# Nanobody contacts on the ribosomal processing cysteine protease Prp

Target, Prp from Shuttleworthia (possibly a single domain): MISVTVTKEKGEFRRLYLLGHAGYADTDDVVCAAVSALVLNTINAIETFTEDHFSIGEDPGQGMIDFQFEDTVSHDSHLLMETMILGIRKIIDSYGETYVSFNTQEV

Starting nanobody: QVQLQESGGGLVQPGGSLRLSCTASESILSMIAMGWYRQISGKERELVARIFIENDAADYSDSVKGRFTITRDNTKNTVYLQMNSLKRGDTAVYYCNAIRLLPEYPENIWGQGTQVTVSS

Backbone model:
């Protein structure tokens, strides 16, 4: 089981929270591994290809990642976030919601 | 601040059963997940079982799958761990955990721990 929460403020992405199989905790759950890979790749791409400021909190023992934009979200980061969301929704469409909780929140 | 109160630990023979309880000081409906971790002496704390509050999906470590069952009672704000077919290797301190996502930060809440000892 993996939980992904995306937080927006006035339509702007603010936060990406992952709870579940971050890393190698459960190799038998290919759906959770796929969602984790999409989330982690998105964070890595934002760090590598943009100059946006963010903070990351992690707890590997719980499979937790808390990514928060600190200020303005660039066009490239916005596109990366939308690309990730598209990928997660397609995984859910293929495998159902049994293994994935995906929520978007407006604050 | 949310507090977690654990109970139900103790001494049991191999093959026996115990039921752990974890009661939250606030509604568990506000949590993303609640669960149980254990620390075996000389090892790092590890996940035992976790229930996701939205849909009651449960994760179990491979070592307890089929023997342990996590459930909840929303009216008592309590999560239970039913431990059957206990083995000497299950001897550990068991910690209740709850996670609530607040707008600015995740609230990661731990209980005090309860000892489970499996010994003849």
């Amino acid at each position: 089981m993996i939980s992904v929460t995306v937080t927006k403020e006035k339509g702007e992405f603010r936060r990406l929270y992952l709870l579940g199989h971050a890393g190698y905790a459960d190799t038998d759950d290919v759906v959770c591994a796929a969602v984790s890979a999409l989330v982690l790749n998105t964070i890595n791409a934002i760090e590598t290809f943009t100059e946006d400021h963010f903070s990351i909190g992690e707890d590997p023992g719980q499979g937790m990642i808390d990514f928060q934009f600190e200020d303005t979200v660039s066009h490239d980061s916005h596109l990366l976030m939308e690309t990730m969301i598209l990928g997660i929704r397609k995984i859910i469409d293929s495998y159902g919601e049994t293994y994935v909780s995906f929520n978007t929140q407006e604050v | 601040q949310v507090q977690l109160q654990e109970s139900g630990g103790g001494l049991v023979q191999p093959g026996g059963s115990l039921r752990l309880s974890c009661t939250a000081s606030e509604s568990i409906l506000s949590m993303i997940a609640m669960g149980w971790y254990r620390q075996i002496s000389g090892k790092e704390r590890e996940l035992v079982a976790r229930i996701f509050i939205e849909n009651d999906a449960a994760d179990y470590s491979d070592s307890v799958k089929g023997r342990f069952t996590i459930t909840r009672d929303n009216t008592k704000n309590t999560v239970y761990l039913q431990m059957n077919s206990l083995k000497r290797g299950d001897t550990a301190v068991y910690y209740c955990n709850a996670i609530r996502l607040l707008p600015e930060y995740p609230e990661n809440i731990w209980g005090q721990g309860t000892q489970v000892t499996v010994s003849s």

The site is a strand surface carrying the target's Ser3, Thr5, Arg15, Tyr17 and Leu19, bordered by Met1, Ser101, Asn103 and the helical Gln62. The nanobody's CDR2 covers the Met1 end, while CDR3 runs past Tyr17 and Arg15. Numbering is sequential along each chain, with no antibody scheme.

Structures and binding changes alike come from a model's assessment of each variant's interface, and none is measured. Each variant is compared with the working design, the best so far, initially the starting nanobody.

## CDR2 and the target's N-terminal end

Asp59→Ser brings a large predicted loss. The binder's aspartate packs against target Met1 and hydrogen-bonds to its backbone; with serine, the model cannot place the nanobody reliably. A shorter, uncharged side chain may be unable to hold this end of the target.

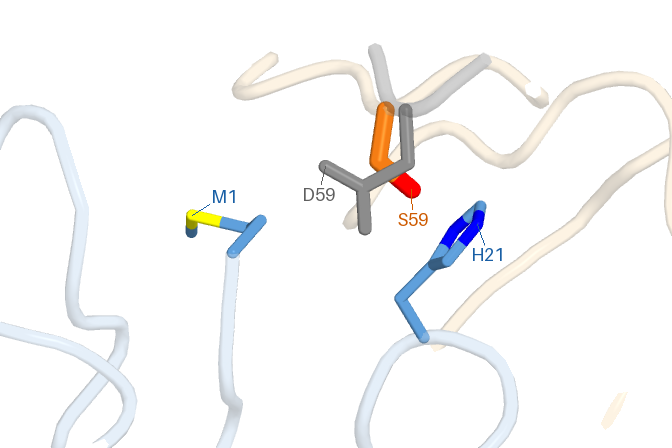
Asp59→Ser near target Met1 and His21, with the old side chain gray, the new one orange and target residues blue. Dashes in these pictures mark polar contacts in a single prediction; only those that persist from model to model count as bonds in the text.

Glu54→Gln is predicted to be tolerated, though not adopted. This CDR2 glutamate hydrogen-bonds to target Ser101 and Asn103, which glutamine only grazes. Those bonds and the negative charge therefore seem dispensable when the side chain keeps its shape.

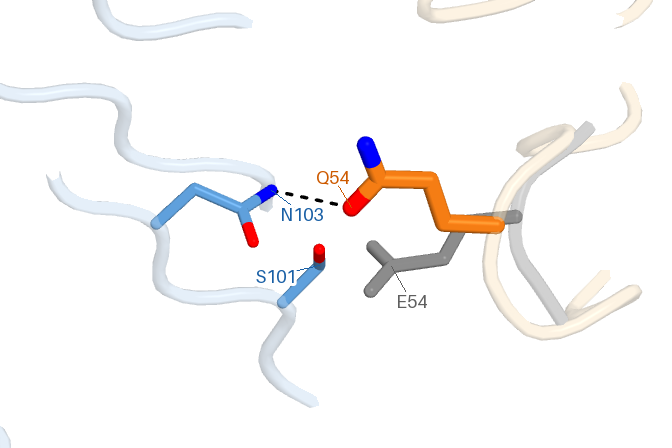
Glu54→Gln beside target Ser101 and Asn103.

Phe52→Asn leaves predicted affinity about level. The CDR2 ring packs on target Met1, Ser3 and Leu19, whereas asparagine hydrogen-bonds to target Glu47 and Thr48 in a different binding pose. The tie thus says little about asparagine at the original site, and phenylalanine stays.

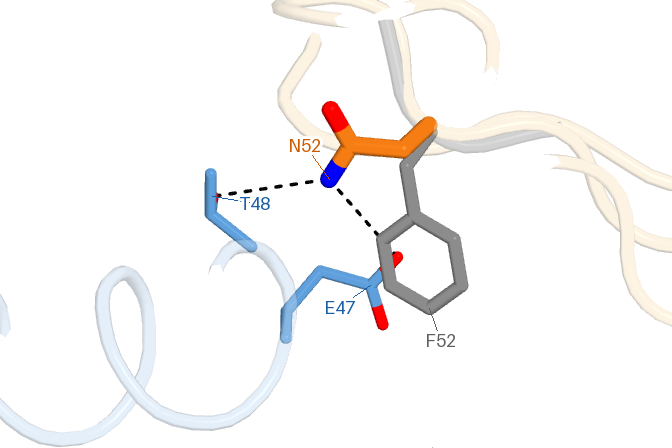
Phe52→Asn with target Glu47 and Thr48, the old binder laid onto the new pose.

With Arg50→Phe, predicted binding is much weaker. The CDR2 arginine both leans on target Leu19 and hydrogen-bonds to the Gln62 backbone. Phenylalanine cannot donate that bond, which may be why no dependable complex emerges.

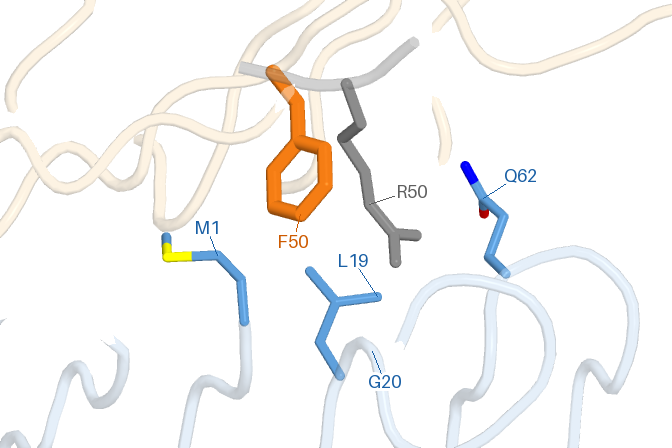
Arg50→Phe among target Met1, Leu19, Gly20 and Gln62.

## CDR3 and the margins of the site

Tyr105→Trp underperforms badly in silico. The CDR3 tyrosine only brushes target Arg15 and Asp66, yet tryptophan leaves the docking uncertain. Such light contacts do not explain the loss; the larger ring might disturb the loop.

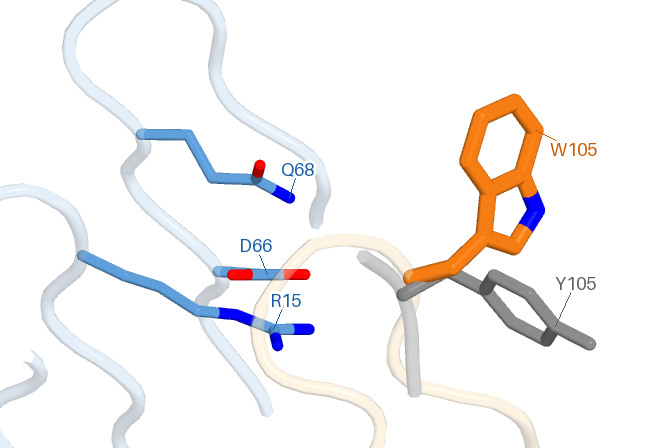
Tyr105→Trp near target Arg15, Asp66 and Gln68, the variant laid onto the earlier design's pose.

Pro106→Ile lowers predicted affinity. The CDR3 proline rests against target Tyr17, Met64 and Asp66, and the isoleucine variant has no trustworthy placement. Its branched bulk may fit poorly here.

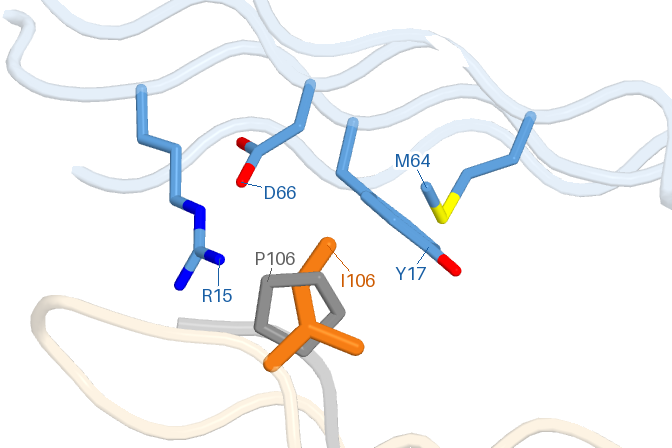
Pro106→Ile beside target Arg15, Tyr17, Met64 and Asp66.

Leu29→Asp + Asp59→Ser is predicted to be severely damaging. Leu29, in CDR1, has no lasting contact with the target, while the binder's Asp59 holds Met1. The complex is again unresolved, and the serine edit, already costly alone, could account for that.

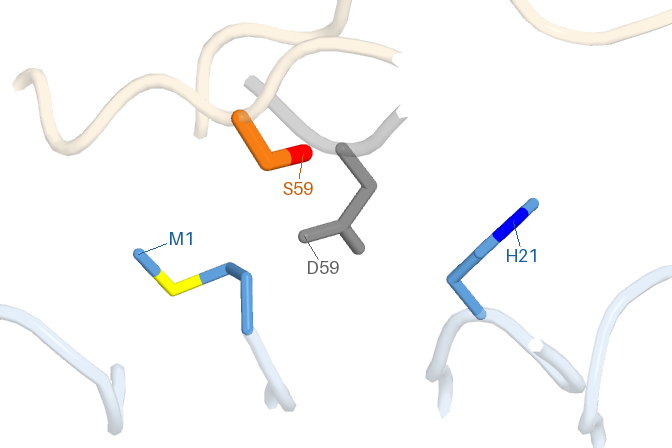
The Asp59→Ser edit of this pair, near target Met1 and His21.

## CDR2 and the contacts with Gln62

For Phe52→Tyr, predicted affinity is far lower. Just one hydroxyl is added to the ring lying on target Met1, Ser3 and Leu19, but the model no longer settles on a pose. That group may lack room or a hydrogen-bonding partner.

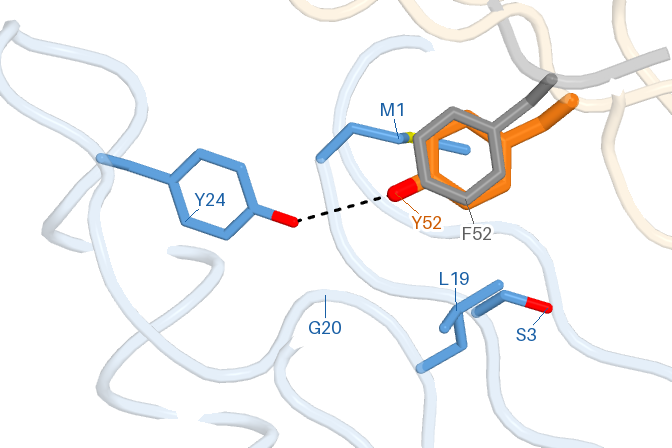
Phe52→Tyr among target Met1, Ser3, Leu19, Gly20 and Tyr24.

Glu54→Ser + Asn97→Leu produces a steep predicted loss. The original residues hydrogen-bond at separate places, Glu54 to target Ser101 and Asn103, and CDR3's Asn97 to target Gln62. Serine is shorter and leucine has no polar group, but the variant's placement is uncertain and neither edit can be singled out.

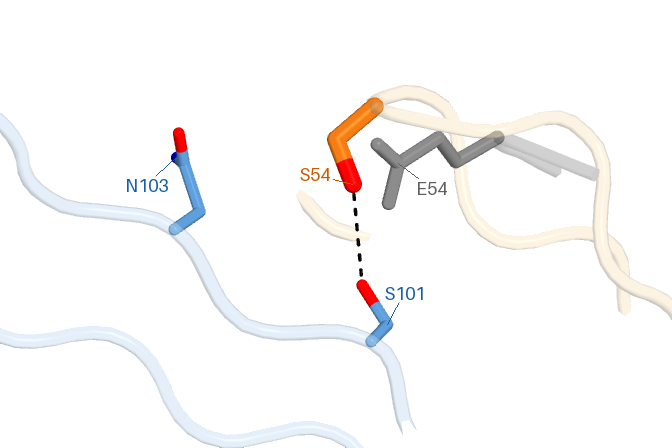
The Glu54→Ser edit of this pair, beside target Ser101 and Asn103.

Glu54→Lys makes predicted binding far weaker. No credible complex replaces the one in which glutamate bonds to target Ser101 and Asn103. Since neutral glutamine is tolerated, the trouble is probably lysine's positive charge or extra length.

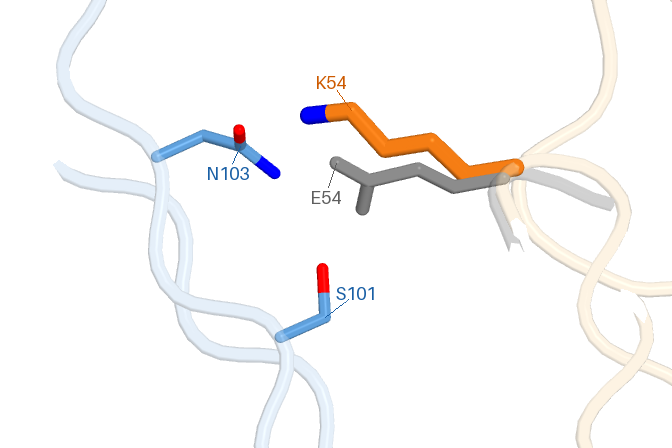
Glu54→Lys near target Ser101 and Asn103, the variant laid onto the earlier design's pose.

Asn108→Asp underperforms in silico. The CDR3 asparagine hydrogen-bonds to target Gln62, and with aspartate the binding mode is unclear. Aspartate keeps the size but loses the amide donor, and its charge may be unwelcome near the target's own Asp59.

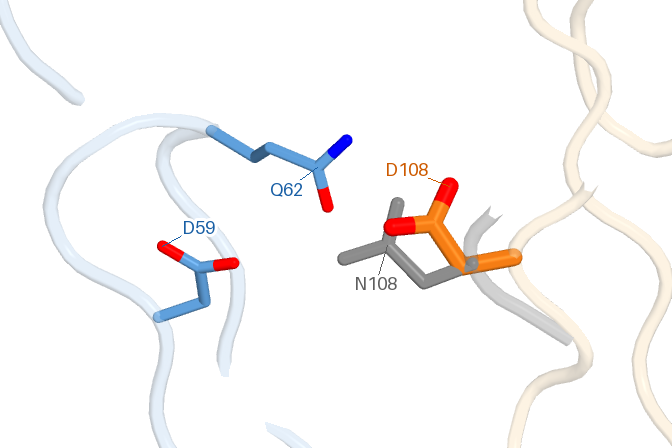
Asn108→Asp beside target Asp59 and Gln62.

Asp59→Pro is predicted to be highly damaging. Proline's side chain cannot reproduce the binder aspartate's hydrogen bond to the target Met1 backbone, and no reliable pose is found. Together with serine, it suggests that the carboxylate matters, although proline could also distort the nanobody's backbone.

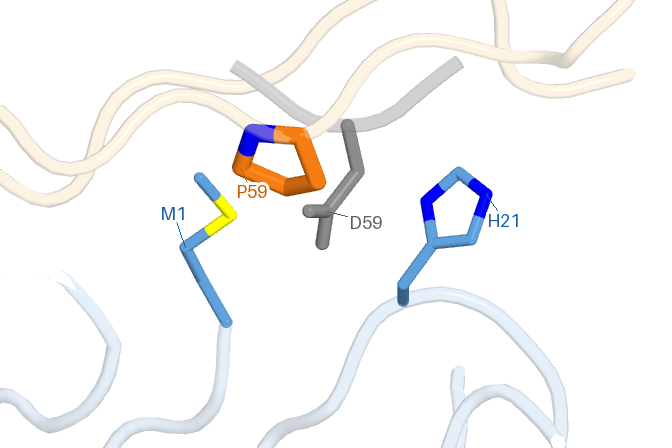
Asp59→Pro near target Met1 and His21.

## CDR1, CDR3 and the surface around Tyr17

Leu29→Asp alone makes no appreciable difference to predicted binding and is not kept. Neither residue stays in touch with the target from this CDR1 position. This supports Asp59→Ser as the source of the earlier pair's loss.

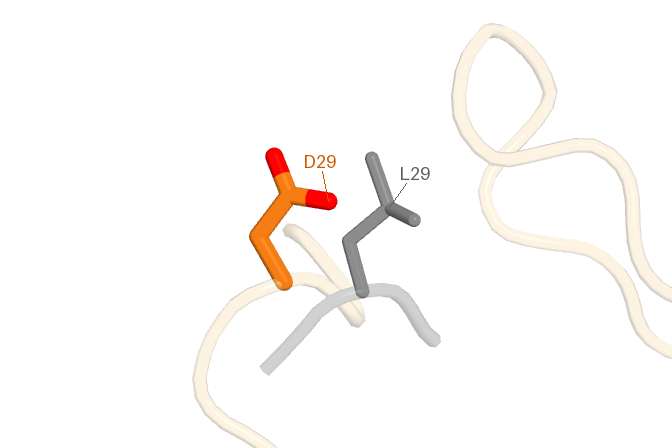
Leu29→Asp, with no target residue close enough to be drawn.

Ile32→Leu + Tyr105→Arg gives a predicted gain and becomes the working design. In CDR1, isoleucine packs only on target Tyr17, while leucine, which branches farther from the backbone, also reaches Leu19. Arg105 merely skims target Arg15.

CDR3 adjusts too: Ile99 gains packing on target Tyr17, Leu101 loses it on Arg15, and Glu104 switches its backbone hydrogen bond from Gln68 to Arg15. Broader hydrophobic coverage is a plausible cause, but neither edit is tested alone.

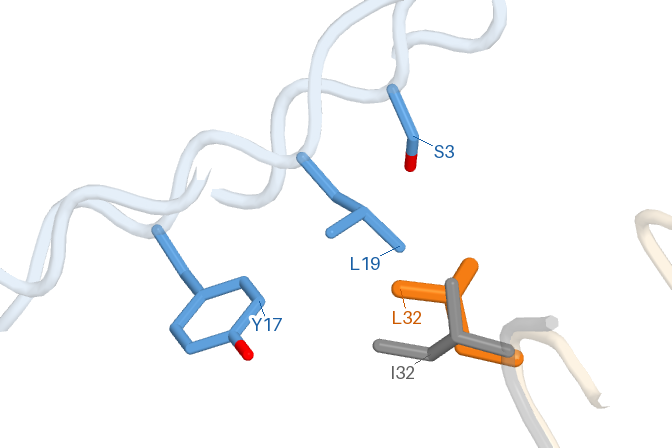
The Ile32→Leu edit of this pair, beside target Ser3, Tyr17 and Leu19.

Pro106→Ser yields a large predicted gain and is carried forward with the previous two edits. Proline in the working design touches target Tyr17 and Asp66; serine keeps only Tyr17. Binder Arg105 now makes a backbone hydrogen bond to target Arg15, while Glu104 loses its own and Ile99 leaves Tyr17.

The improvement is therefore not a matter of more packing. A small, flexible residue may let CDR3 settle better against Arg15, without the bulk that isoleucine brought to this position in the starting design.

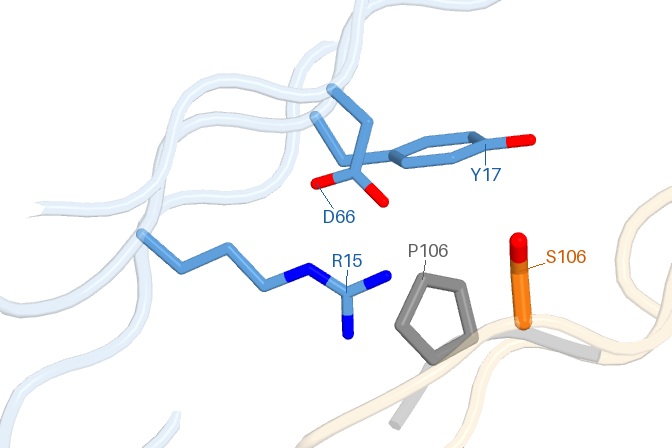
Pro106→Ser beside target Arg15, Tyr17 and Asp66.

## The patch around Leu19 and the adjoining loops

Phe52→Leu is predicted to be tolerated, with no gain to carry forward. Leucine keeps the ring's contacts with target Met1 and Ser3 but misses Leu19. The binder also loses Asp59's hydrogen bond to Met1 and Ser106's packing on Tyr17, so these appear less critical in this setting.

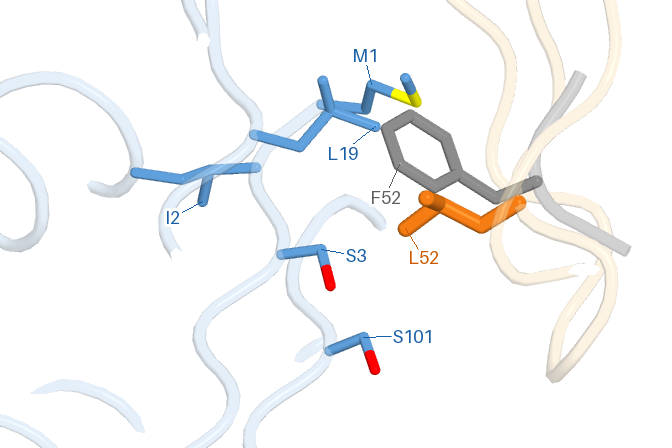
Phe52→Leu among target Met1, Ile2, Ser3, Leu19 and Ser101.

With Asn97→Tyr + Arg105→Pro, predicted affinity falls sharply. Asn97 hydrogen-bonds to target Gln62 and the Arg105 backbone to target Arg15, whereas the variant cannot be docked with any certainty. Tyrosine might crowd Gln62, and proline lacks a backbone NH and stiffens the loop; either could be responsible.

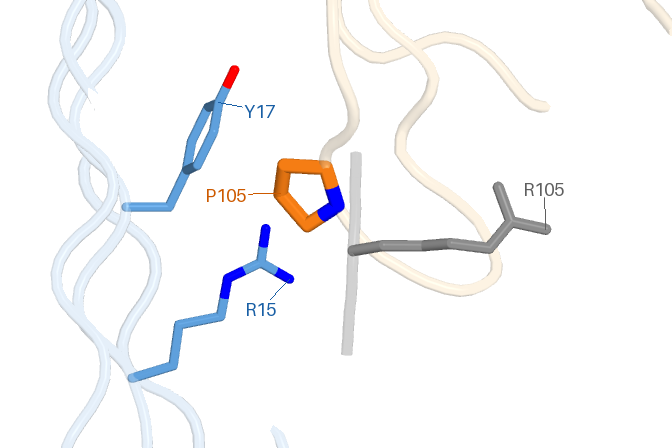
The Arg105→Pro edit of this pair near target Arg15 and Tyr17, the variant laid onto the earlier design's pose.

Leu32→Tyr + Ser106→Asn underperforms by a wide margin in silico. Both new residues keep their predecessors' packing and add hydrogen bonds, Tyr32 to target Ser3 and Thr5, and Asn106 to target Asp66. But the nanobody shifts. Although further bonds form elsewhere, Arg50 lets go of the target's Gln62 backbone, Glu54 of Ser101, and Leu101 of Thr5. The larger side chains may win new bonds at the expense of overall fit, with each edit's share unknown.

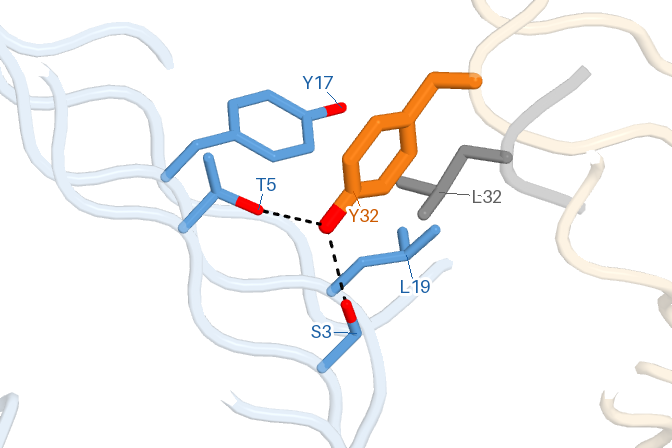
The Leu32→Tyr edit of this pair, among target Ser3, Thr5, Tyr17 and Leu19.

Phe52→Val weakens predicted binding. Of the ring's three target partners, valine retains only Met1, while binder Leu32 loses Leu19 and Ser106 loses Tyr17. Valine is probably too short to cover a patch that leucine still spans as far as Ser3.

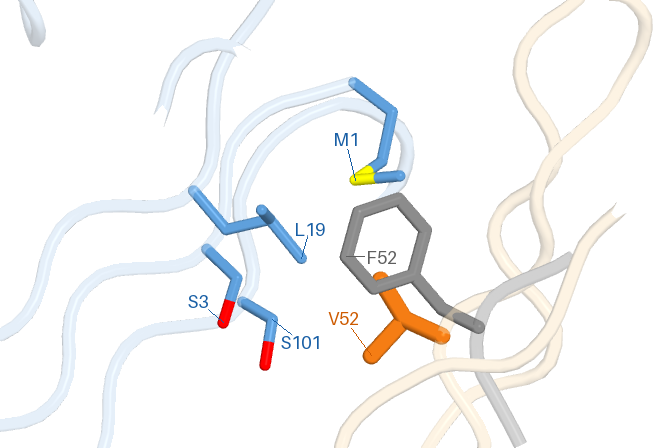
Phe52→Val among target Met1, Ser3, Leu19 and Ser101.

## The resulting complex

The best design carries Ile32→Leu + Tyr105→Arg + Pro106→Ser. Its predicted binding is much stronger than the starting nanobody's, although the modelled interface is only moderately certain.

Final nanobody: QVQLQESGGGLVQPGGSLRLSCTASESILSMLAMGWYRQISGKERELVARIFIENDAADYSDSVKGRFTITRDNTKNTVYLQMNSLKRGDTAVYYCNAIRLLPERSENIWGQGTQVTVSS

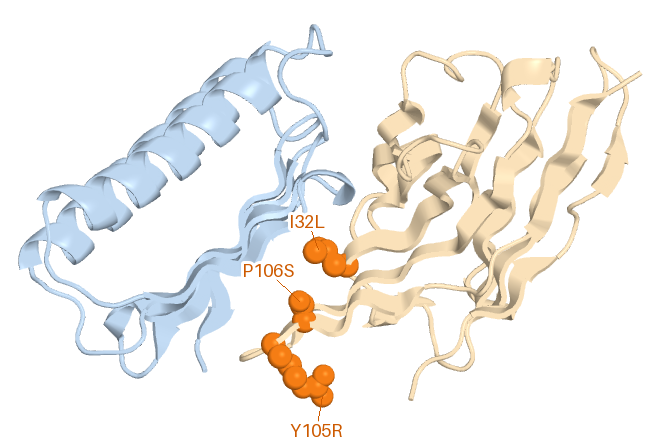
The whole final complex, with the target pale blue, the binder pale orange and side chains that differ from the start as orange spheres.

## What this target wants

The predictions favor hydrophobic coverage of target Tyr17 and Leu19, supplied by binder Leu32, Ile99 and Leu101, with phenylalanine or leucine at position 52 over Met1 and Ser3. Around this core they favor keeping the binder's Asp59 against Met1, Arg50 reaching the Gln62 backbone, and Asn108 bonding to Gln62. Asn97 also bonds to Gln62, but is only changed in pairs. Position 54 accepts glutamate or glutamine, and position 29 seems to matter little.

Target Arg15 is held through the CDR3 backbone at binder positions 102, 103 and 105. The clearest predicted benefit comes from a small serine at 106, tested with Leu32 and Arg105 in place.

The predictions argue against tyrosine or valine at 52, phenylalanine at 50, lysine at 54, serine or proline at 59, tryptophan at 105, isoleucine at 106 and aspartate at 108. They also caution against larger side chains that add hydrogen bonds while displacing the nanobody from its existing contacts.